# Mutating a minibinder against deoxyribose-phosphate aldolase

The target is deoxyribose-phosphate aldolase from Clostridioides difficile.

Target sequence: MKHILKTVDHTILKATTTWEDIKILCDEAVDMSVASVCIPPSYVKRASEYLKGKIKICTVIGFPLGYQTTATKVFEAKDAIENGADEVDMVVNISDIKNKDYDNIGKEIKEIKKAIGDKVLKVIIETCYLDEDEKIKMCEIVTMSGSDFIKTSTGMGTGGATLEDIKLMKEHVGKNVKIKAAGGVKSISDAEKFIEAGAERLGTSSICKILKNEDTTDY

Starting binder: MPRFDEETEEDLEEFEELLERFYRNGGATPEERDELYDAFYRLRDRKDEELEDFVFDAFFELLRLLDRRR

Predicted structure:
Amino acid sequence: MKHILKTVDHTILKATTTWEDIKILCDEAVDMSVASVCIPPSYVKRASEYLKGKIKICTVIGFPLGYQTTATKVFEAKDAIENGADEVDMVVNISDIKNKDYDNIGKEIKEIKKAIGDKVLKVIIETCYLDEDEKIKMCEIVTMSGSDFIKTSTGMGTGGATLEDIKLMKEHVGKNVKIKAAGGVKSISDAEKFIEAGAERLGTSSICKILKNEDTTDY
Amino acid sequence: MPRFDEETEEDLEEFEELLERFYRNGGATPEERDELYDAFYRLRDRKDEELEDFVFDAFFELLRLLDRRR
Repeated sequence: MKHILKTVDHTILKATTTWEDIKILCDEAVDMSVASVCIPPSYVKRASEYLKGKIKICTVIGFPLGYQTTATKVFEAKDAIENGADEVDMVVNISDIKNKDYDNIGKEIKEIKKAIGDKVLKVIIETCYLDEDEKIKMCEIVTMSGSDFIKTSTGMGTGGATLEDIKLMKEHVGKNVKIKAAGGVKSISDAEKFIEAGAERLGTSSICKILKNEDTTDY
Repeated sequence: MPRFDEETEEDLEEFEELLERFYRNGGATPEERDELYDAFYRLRDRKDEELEDFVFDAFFELLRLLDRRR
């Protein structure tokens, strides 16, 4: 089970999230040695002070719809890093995909990556809104634009990660682009399938609770 | 006058040839994509911002041309 936990970005992104919720999330992440916590931007600084480097902090920018301007997303990314984030999950402008404005997409990713330096960038393409050709194009764009990860889903759209999409991404990304599955990762079996298919991160709120319950019922 | 050192110019020529083949074929096979990605990474490993911008611009020009041929 440690191999699953090492891939987990332990996530809470509800609009109603309280500081107490964030504290509990952070404590669970430390106890179970997950990859990161993934939290709203407004909690990054406070969580950084609370965690003191024990667990990496991931946040989101342009989230969840991706239609903010590039300048706004760049500012969000810089602000997140300044506040203590180690990783940033950006949402692509989905309209740019539909309009086939690929150079605009690539330019945005490159600018955001430049703004965060050697910190981790993950690009959410929101696969539930894309056809197969669009998914393949985004694999190529993410690769050539220098992103560290491609990520399936915000968790706020009409669908989440599928095994088919993870396999497609693994086939079509360059060797330096890792894969994050998010949205609908609700069981150990799901987690294992996504990891086997090539996911190196899982965006989930469920896995830590499932494994915690297993630990507490070993009598 | 070369834009870059000799080894980098050779790698750039290879990248440009792979891009041209990719464009001519209307999309790469998996093997052609892997070759293009390998050539891309060799150039990116130079860590030269001017080179990276050139490579980036060339790739996205190709994507625009491919889209027009749909």

All structures here are computed, so every effect on binding is a prediction, not a measurement.

## Round 1

Changing the binder's Y to W at position 37, R to H at position 44 and L to D at position 63 is predicted to reduce affinity greatly. The starting design remains the reference, the best so far.

On helix 2, Y37 lies against target T143, M144, V173 and G174, whereas W37 finds no lasting contact. H44 reaches target M144. On helix 3, D63 trades leucine's packing against target Y102, K137 and I141 for a salt bridge to K137. The pose shifts. An oversized ring or a charge in a nonpolar patch could be responsible.

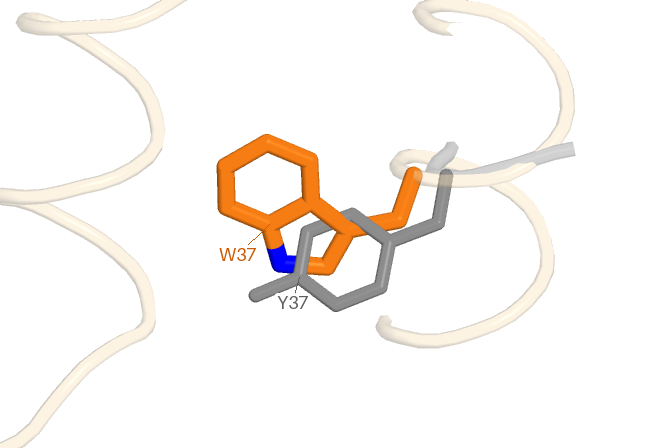
Y to W at position 37, with the old binder overlaid on the new pose; close-ups show old side chains gray, new ones orange and any target residues blue. These views use one predicted model apiece and draw its polar contacts as dashes; the text follows the consensus of the predictions, so the two can differ.

## Round 2

Mutating F to M at position 60 probably weakens predicted binding, so the reference stays.

The helix 3 phenylalanine covers target Y102, D103, G106 and I141, while methionine reaches only Y102 and D103. A broad ring may fill the space over the target's glycine better than a flexible chain does.

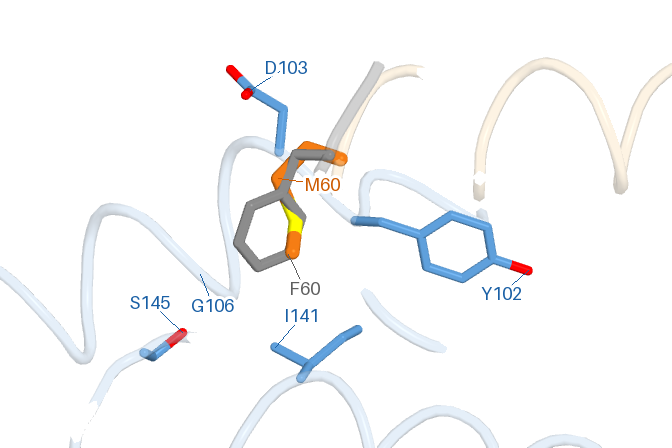
F to M at position 60, beside target Y102, D103, G106 and I141.

## Round 3

The binder bearing F to K at position 40 is expected to engage the target less tightly than the reference, and is set aside.

Both side chains reach from helix 2 to target M144, and lysine adds a hydrogen bond to the target's T143 backbone. However, binder L36 leaves M144, and binder R33 loses its bond to target H172. The new bond may not repay these losses.

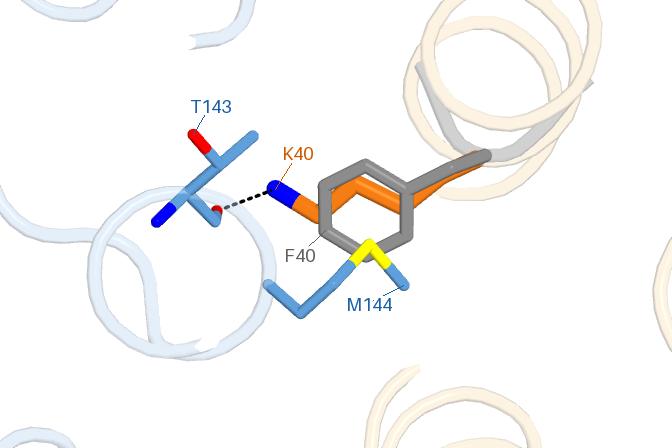
F to K at position 40, beside target T143 and M144.

## Round 4

After R to K at position 44, F to M at position 60 and R to K at position 70, computed affinity is reduced. The reference stands.

Neither lysine holds on to the target, though the arginines offered little. M60 touches target D103 and G106 but lacks the ring's contacts with Y102 and I141. That echoes round 2, making the missing ring a plausible cause.

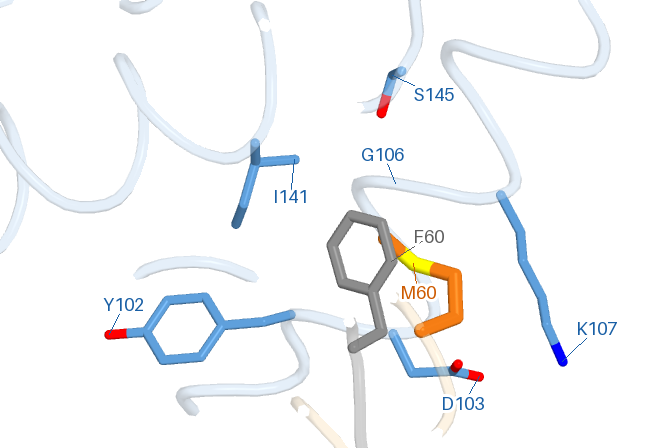
F to M at position 60, beside target Y102, D103, G106, K107 and I141.

## Round 5

With R to Y at position 33, L to F at position 36 and R to E at position 70, the modelled variant seems no different as a binder, and is not kept.

On helix 2, Y33 hydrogen-bonds to target E140 in place of arginine's bonds to E171 and H172, and F36 meets target M144 as leucine did. At the binder's tail, E70 removes a like-charge pairing with target K100 but forms no stable contact. These look like even trades.

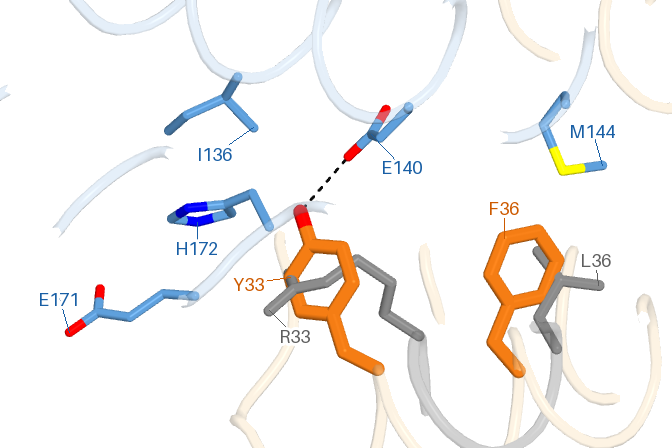
R to Y at position 33 and L to F at position 36, near target E140, M144 and H172.

## Round 6

A variant with F to W at position 22, F to K at position 40 and D to E at position 67 is compared with the reference. Its predicted binding is better, and it becomes the new reference.

On helix 1, W22 reaches target E140, where phenylalanine had no partner. K40 again bonds to the target's T143 backbone beside M144. On helix 3, E67 keeps aspartate's contact with target K100 but not Y102. Since K40 alone was unfavorable, the gain presumably comes from the other mutations or from the combination.

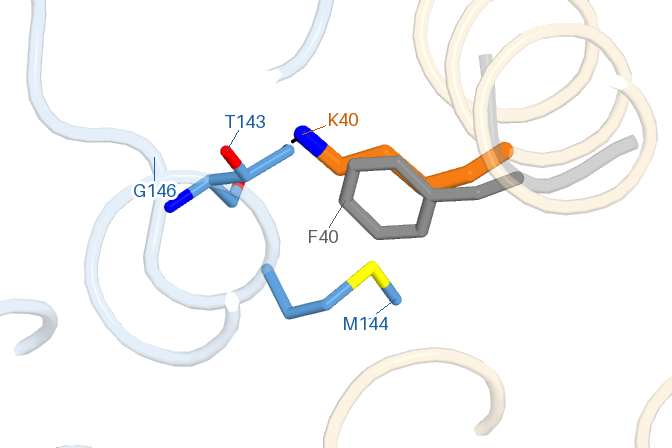
F to K at position 40, beside target T143, M144 and G146.

## Round 7

Together, P to N at position 30 and D to Q at position 34 are a slightly affinity-enhancing change in the model. Both are carried forward.

Neither original helix 2 residue engages the target steadily. N30 now hydrogen-bonds to target H172 and the E171 backbone, and Q34 to the target's V173 backbone. Binder R33 gives up its bonds to E171 and H172 for a salt bridge with target E140. The gain may be small because new bonds partly replace old ones.

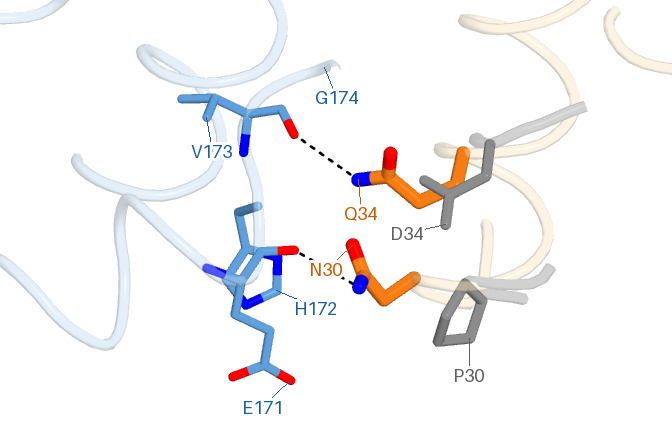
P to N at position 30 and D to Q at position 34, near target E171, H172 and V173.

## Round 8

Mutating R to K at position 70 leaves predicted binding about as it is, and the reference is retained.

Arginine sits near the similarly charged target K100, while lysine has no regular partner. The end of the chain is probably mobile enough for this to matter little.

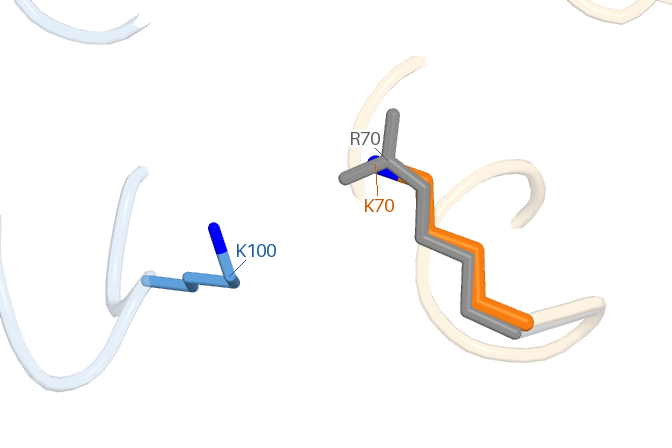
R to K at position 70, near target K100.

## Round 9

The binder bearing N to Q at position 30 and Y to D at position 41 is predicted to bind about as tightly as the reference, which stays.

Q30 reproduces asparagine's contacts. On helix 2, Y41 rests along the target loop of G174, K175 and N176 and bonds to the N176 backbone. D41 makes only a hydrogen bond to N176, suggesting that this ring is dispensable.

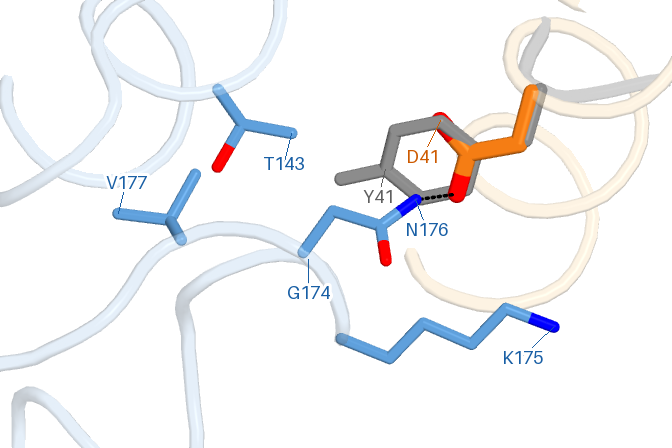
Y to D at position 41, beside target G174, K175 and N176.

## Round 10

After Y to N at position 41, computed affinity is essentially unchanged, and the mutation is dropped.

Asparagine also gives up the ring's packing while hydrogen-bonding to target N176. A small polar residue again seems an adequate substitute.

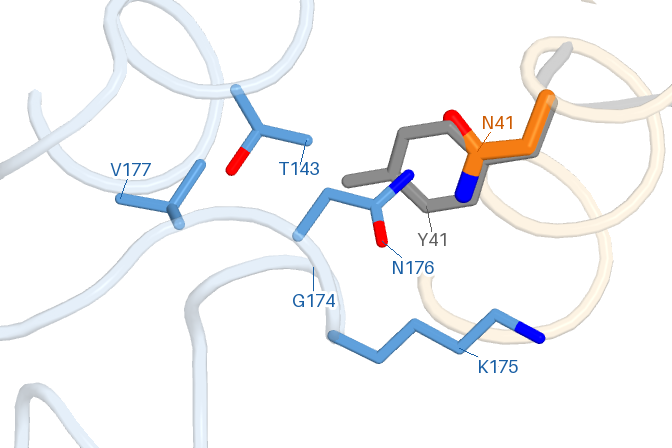
Y to N at position 41, beside target G174, K175 and N176.

## Round 11

With Y to D at position 41 alone, the modelled variant seems a slightly stronger binder. It becomes the reference.

In place of tyrosine's packing, D41 hydrogen-bonds to target N176 and forms a salt bridge with target K175, which binder D38 also joins. Charge pairing may explain the edge: neutral asparagine cannot provide it, and it was absent when D41 accompanied Q30 in round 9.

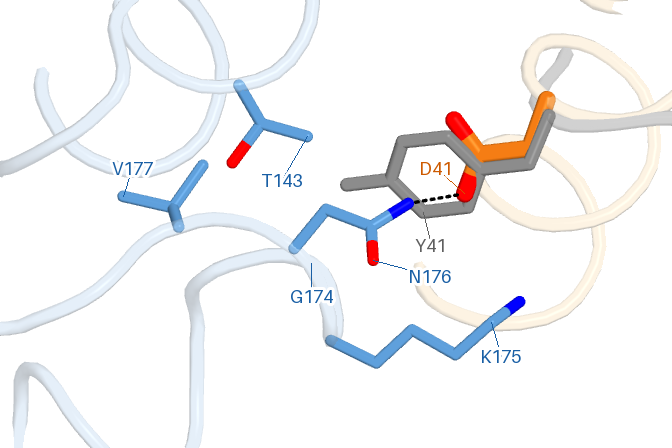
Y to D at position 41, with target T143, G174, K175 and N176.

## Round 12

A variant with E to R at position 16, E to R at position 17 and Y to L at position 23 is judged slightly worse in predicted binding. The reference holds.

These helix 1 positions make no persistent target contact before or after, so direct contacts do not explain the dip.

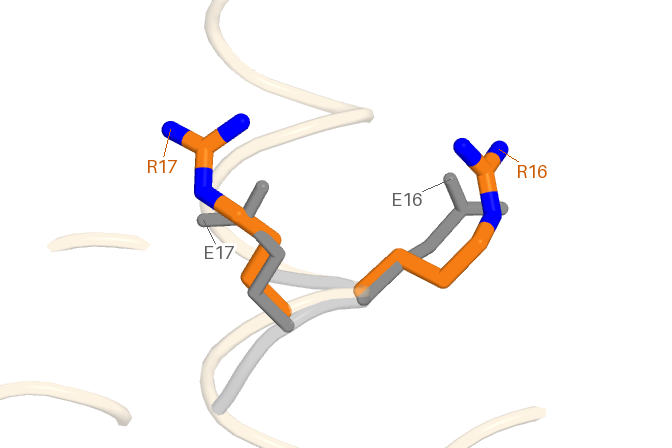
E to R at positions 16 and 17, with no target residue close enough to draw.

## Round 13

Combining Y to L at position 37 with R to K at position 44 is predicted to be a strongly affinity-reducing change. Neither is kept.

L37 still meets target T143, M144, V173 and G174, but loses tyrosine's contact with E140 and its hydrogen bond to the H172 backbone. K44 only grazes target G146, where arginine had no lasting contact. Tyrosine's reach and shape probably matter, although both rounds that replace it also alter position 44.

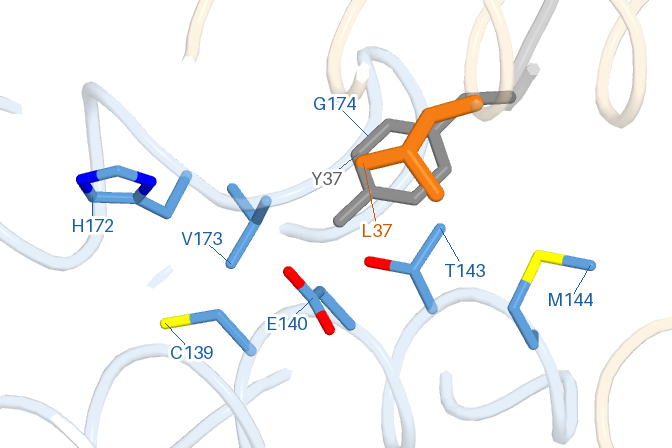
Y to L at position 37, among target E140, T143, M144, H172 and V173.

## Round 14

Mutating E to R at position 16, E to A at position 20 and R to A at position 69 leaves computed binding much as it is. The reference is unchanged.

Old and new residues alike, on helices 1 and 3, lack stable target contacts, which fits the neutral result.

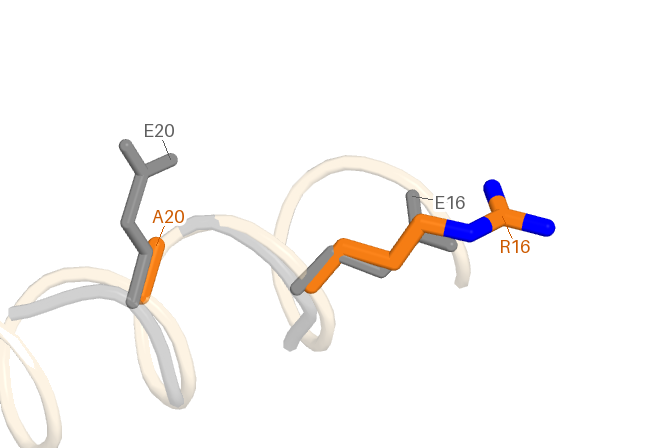
E to R at position 16 and E to A at position 20, with no target residue in range.

## Round 15

The binder bearing K to H at position 40 is expected to engage the target about as tightly as the reference, so lysine stays.

Histidine remains against target M144 but loses the bond to the T143 backbone. That bond therefore seems to contribute little.

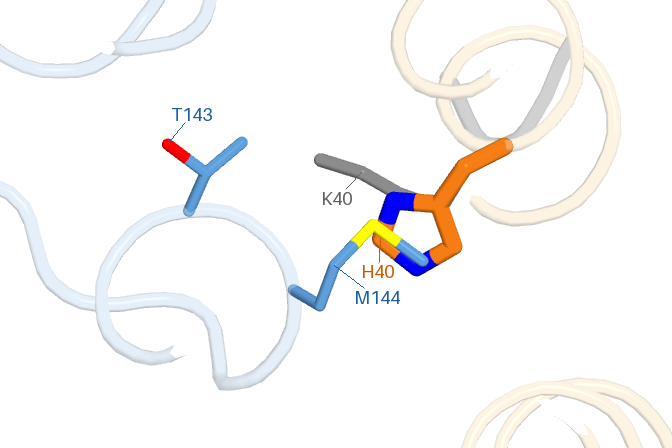
K to H at position 40, beside target T143 and M144.

## Round 16

After N to P at position 30 and Q to D at position 34, predicted affinity is about the same. The reference keeps N30 and Q34.

Reversing round 7 removes these residues' bonds to the target backbone at E171 and V173. Binder R33 leaves target E140 and bonds again to E171 and H172, which may compensate.

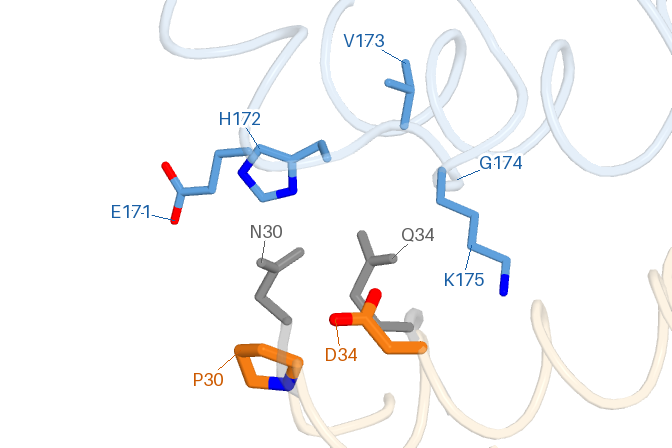
N to P at position 30 and Q to D at position 34, near target E171, H172 and V173.

## Round 17

With E to A at position 10, the modelled variant seems no different as a binder, and is not adopted.

Neither side chain at this helix 1 position contacts the target consistently, so the charge appears unnecessary.

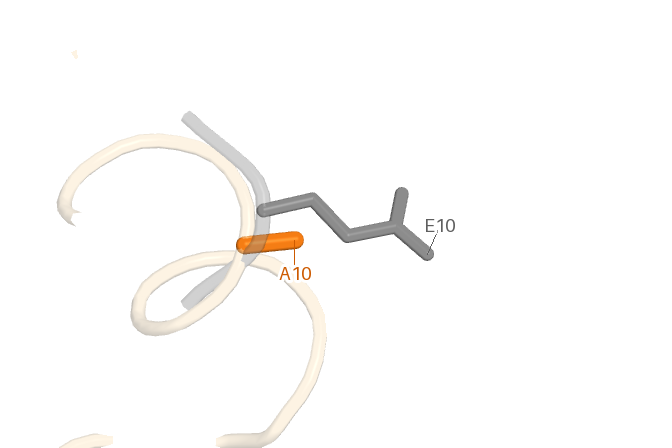
E to A at position 10, with no target residue near enough to show.

## Round 18

A variant with N to Q at position 30 and E to D at position 67 is judged worse in predicted binding, so the reference remains.

Q30 hydrogen-bonds to target H172 instead of the E171 backbone. E67 leans against target K100 and Y102 in this reference, whereas the shorter D67 only brushes K100. Lost reach is a plausible cause, but Q30 may contribute, since D41 also showed no gain when paired with it.

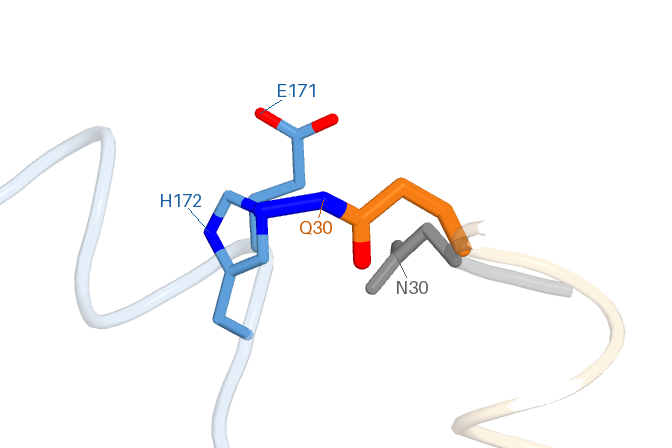
N to Q at position 30, beside target E171 and H172.

## The final design and what the target wants

The best design is the reference from round 11: MPRFDEETEEDLEEFEELLERWYRNGGATNEERQELYDAKDRLRDRKDEELEDFVFDAFFELLRLLERRR

It carries W22, N30, Q34, K40, D41 and E67, and is predicted to bind far better than the starting design.

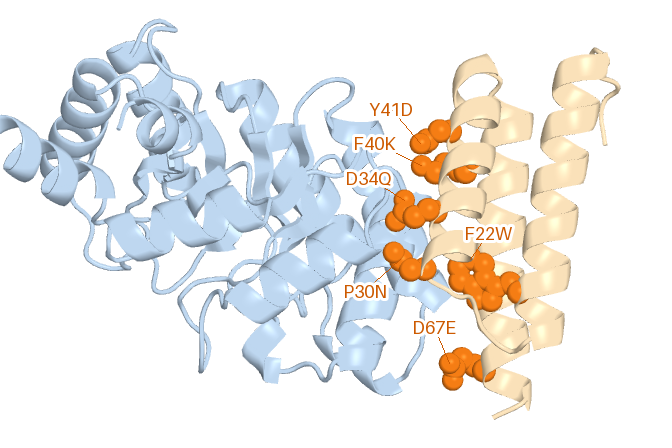
The final complex, with the target pale blue, the binder pale orange and side chains that differ from the start as orange spheres.

The predictions favor an aromatic and nonpolar center. Binder Y37 lies beside target T143, M144 and the V173 to G174 loop, while binder F60 and L63 cover target Y102 and I141. Binder F56 and F59 extend this surface, and binder E49 and D53 pair with target K114 and K110, though no round tests those positions.

At the rim, the predictions favor W22, K40 and E67 as a set, and slightly favor an acid at position 41 facing target K175. Amides at positions 30 and 34 offer a small benefit at most, and position 70 tolerates either charge.

The models argue against tryptophan or leucine at position 37 and aspartate at position 63, each seen only alongside other mutations. They also disfavor methionine at position 60, lysine at position 40 on its own, and Q30 combined with D67. Overall, they favor preserving the central packing while adjusting side-chain reach and charge around it.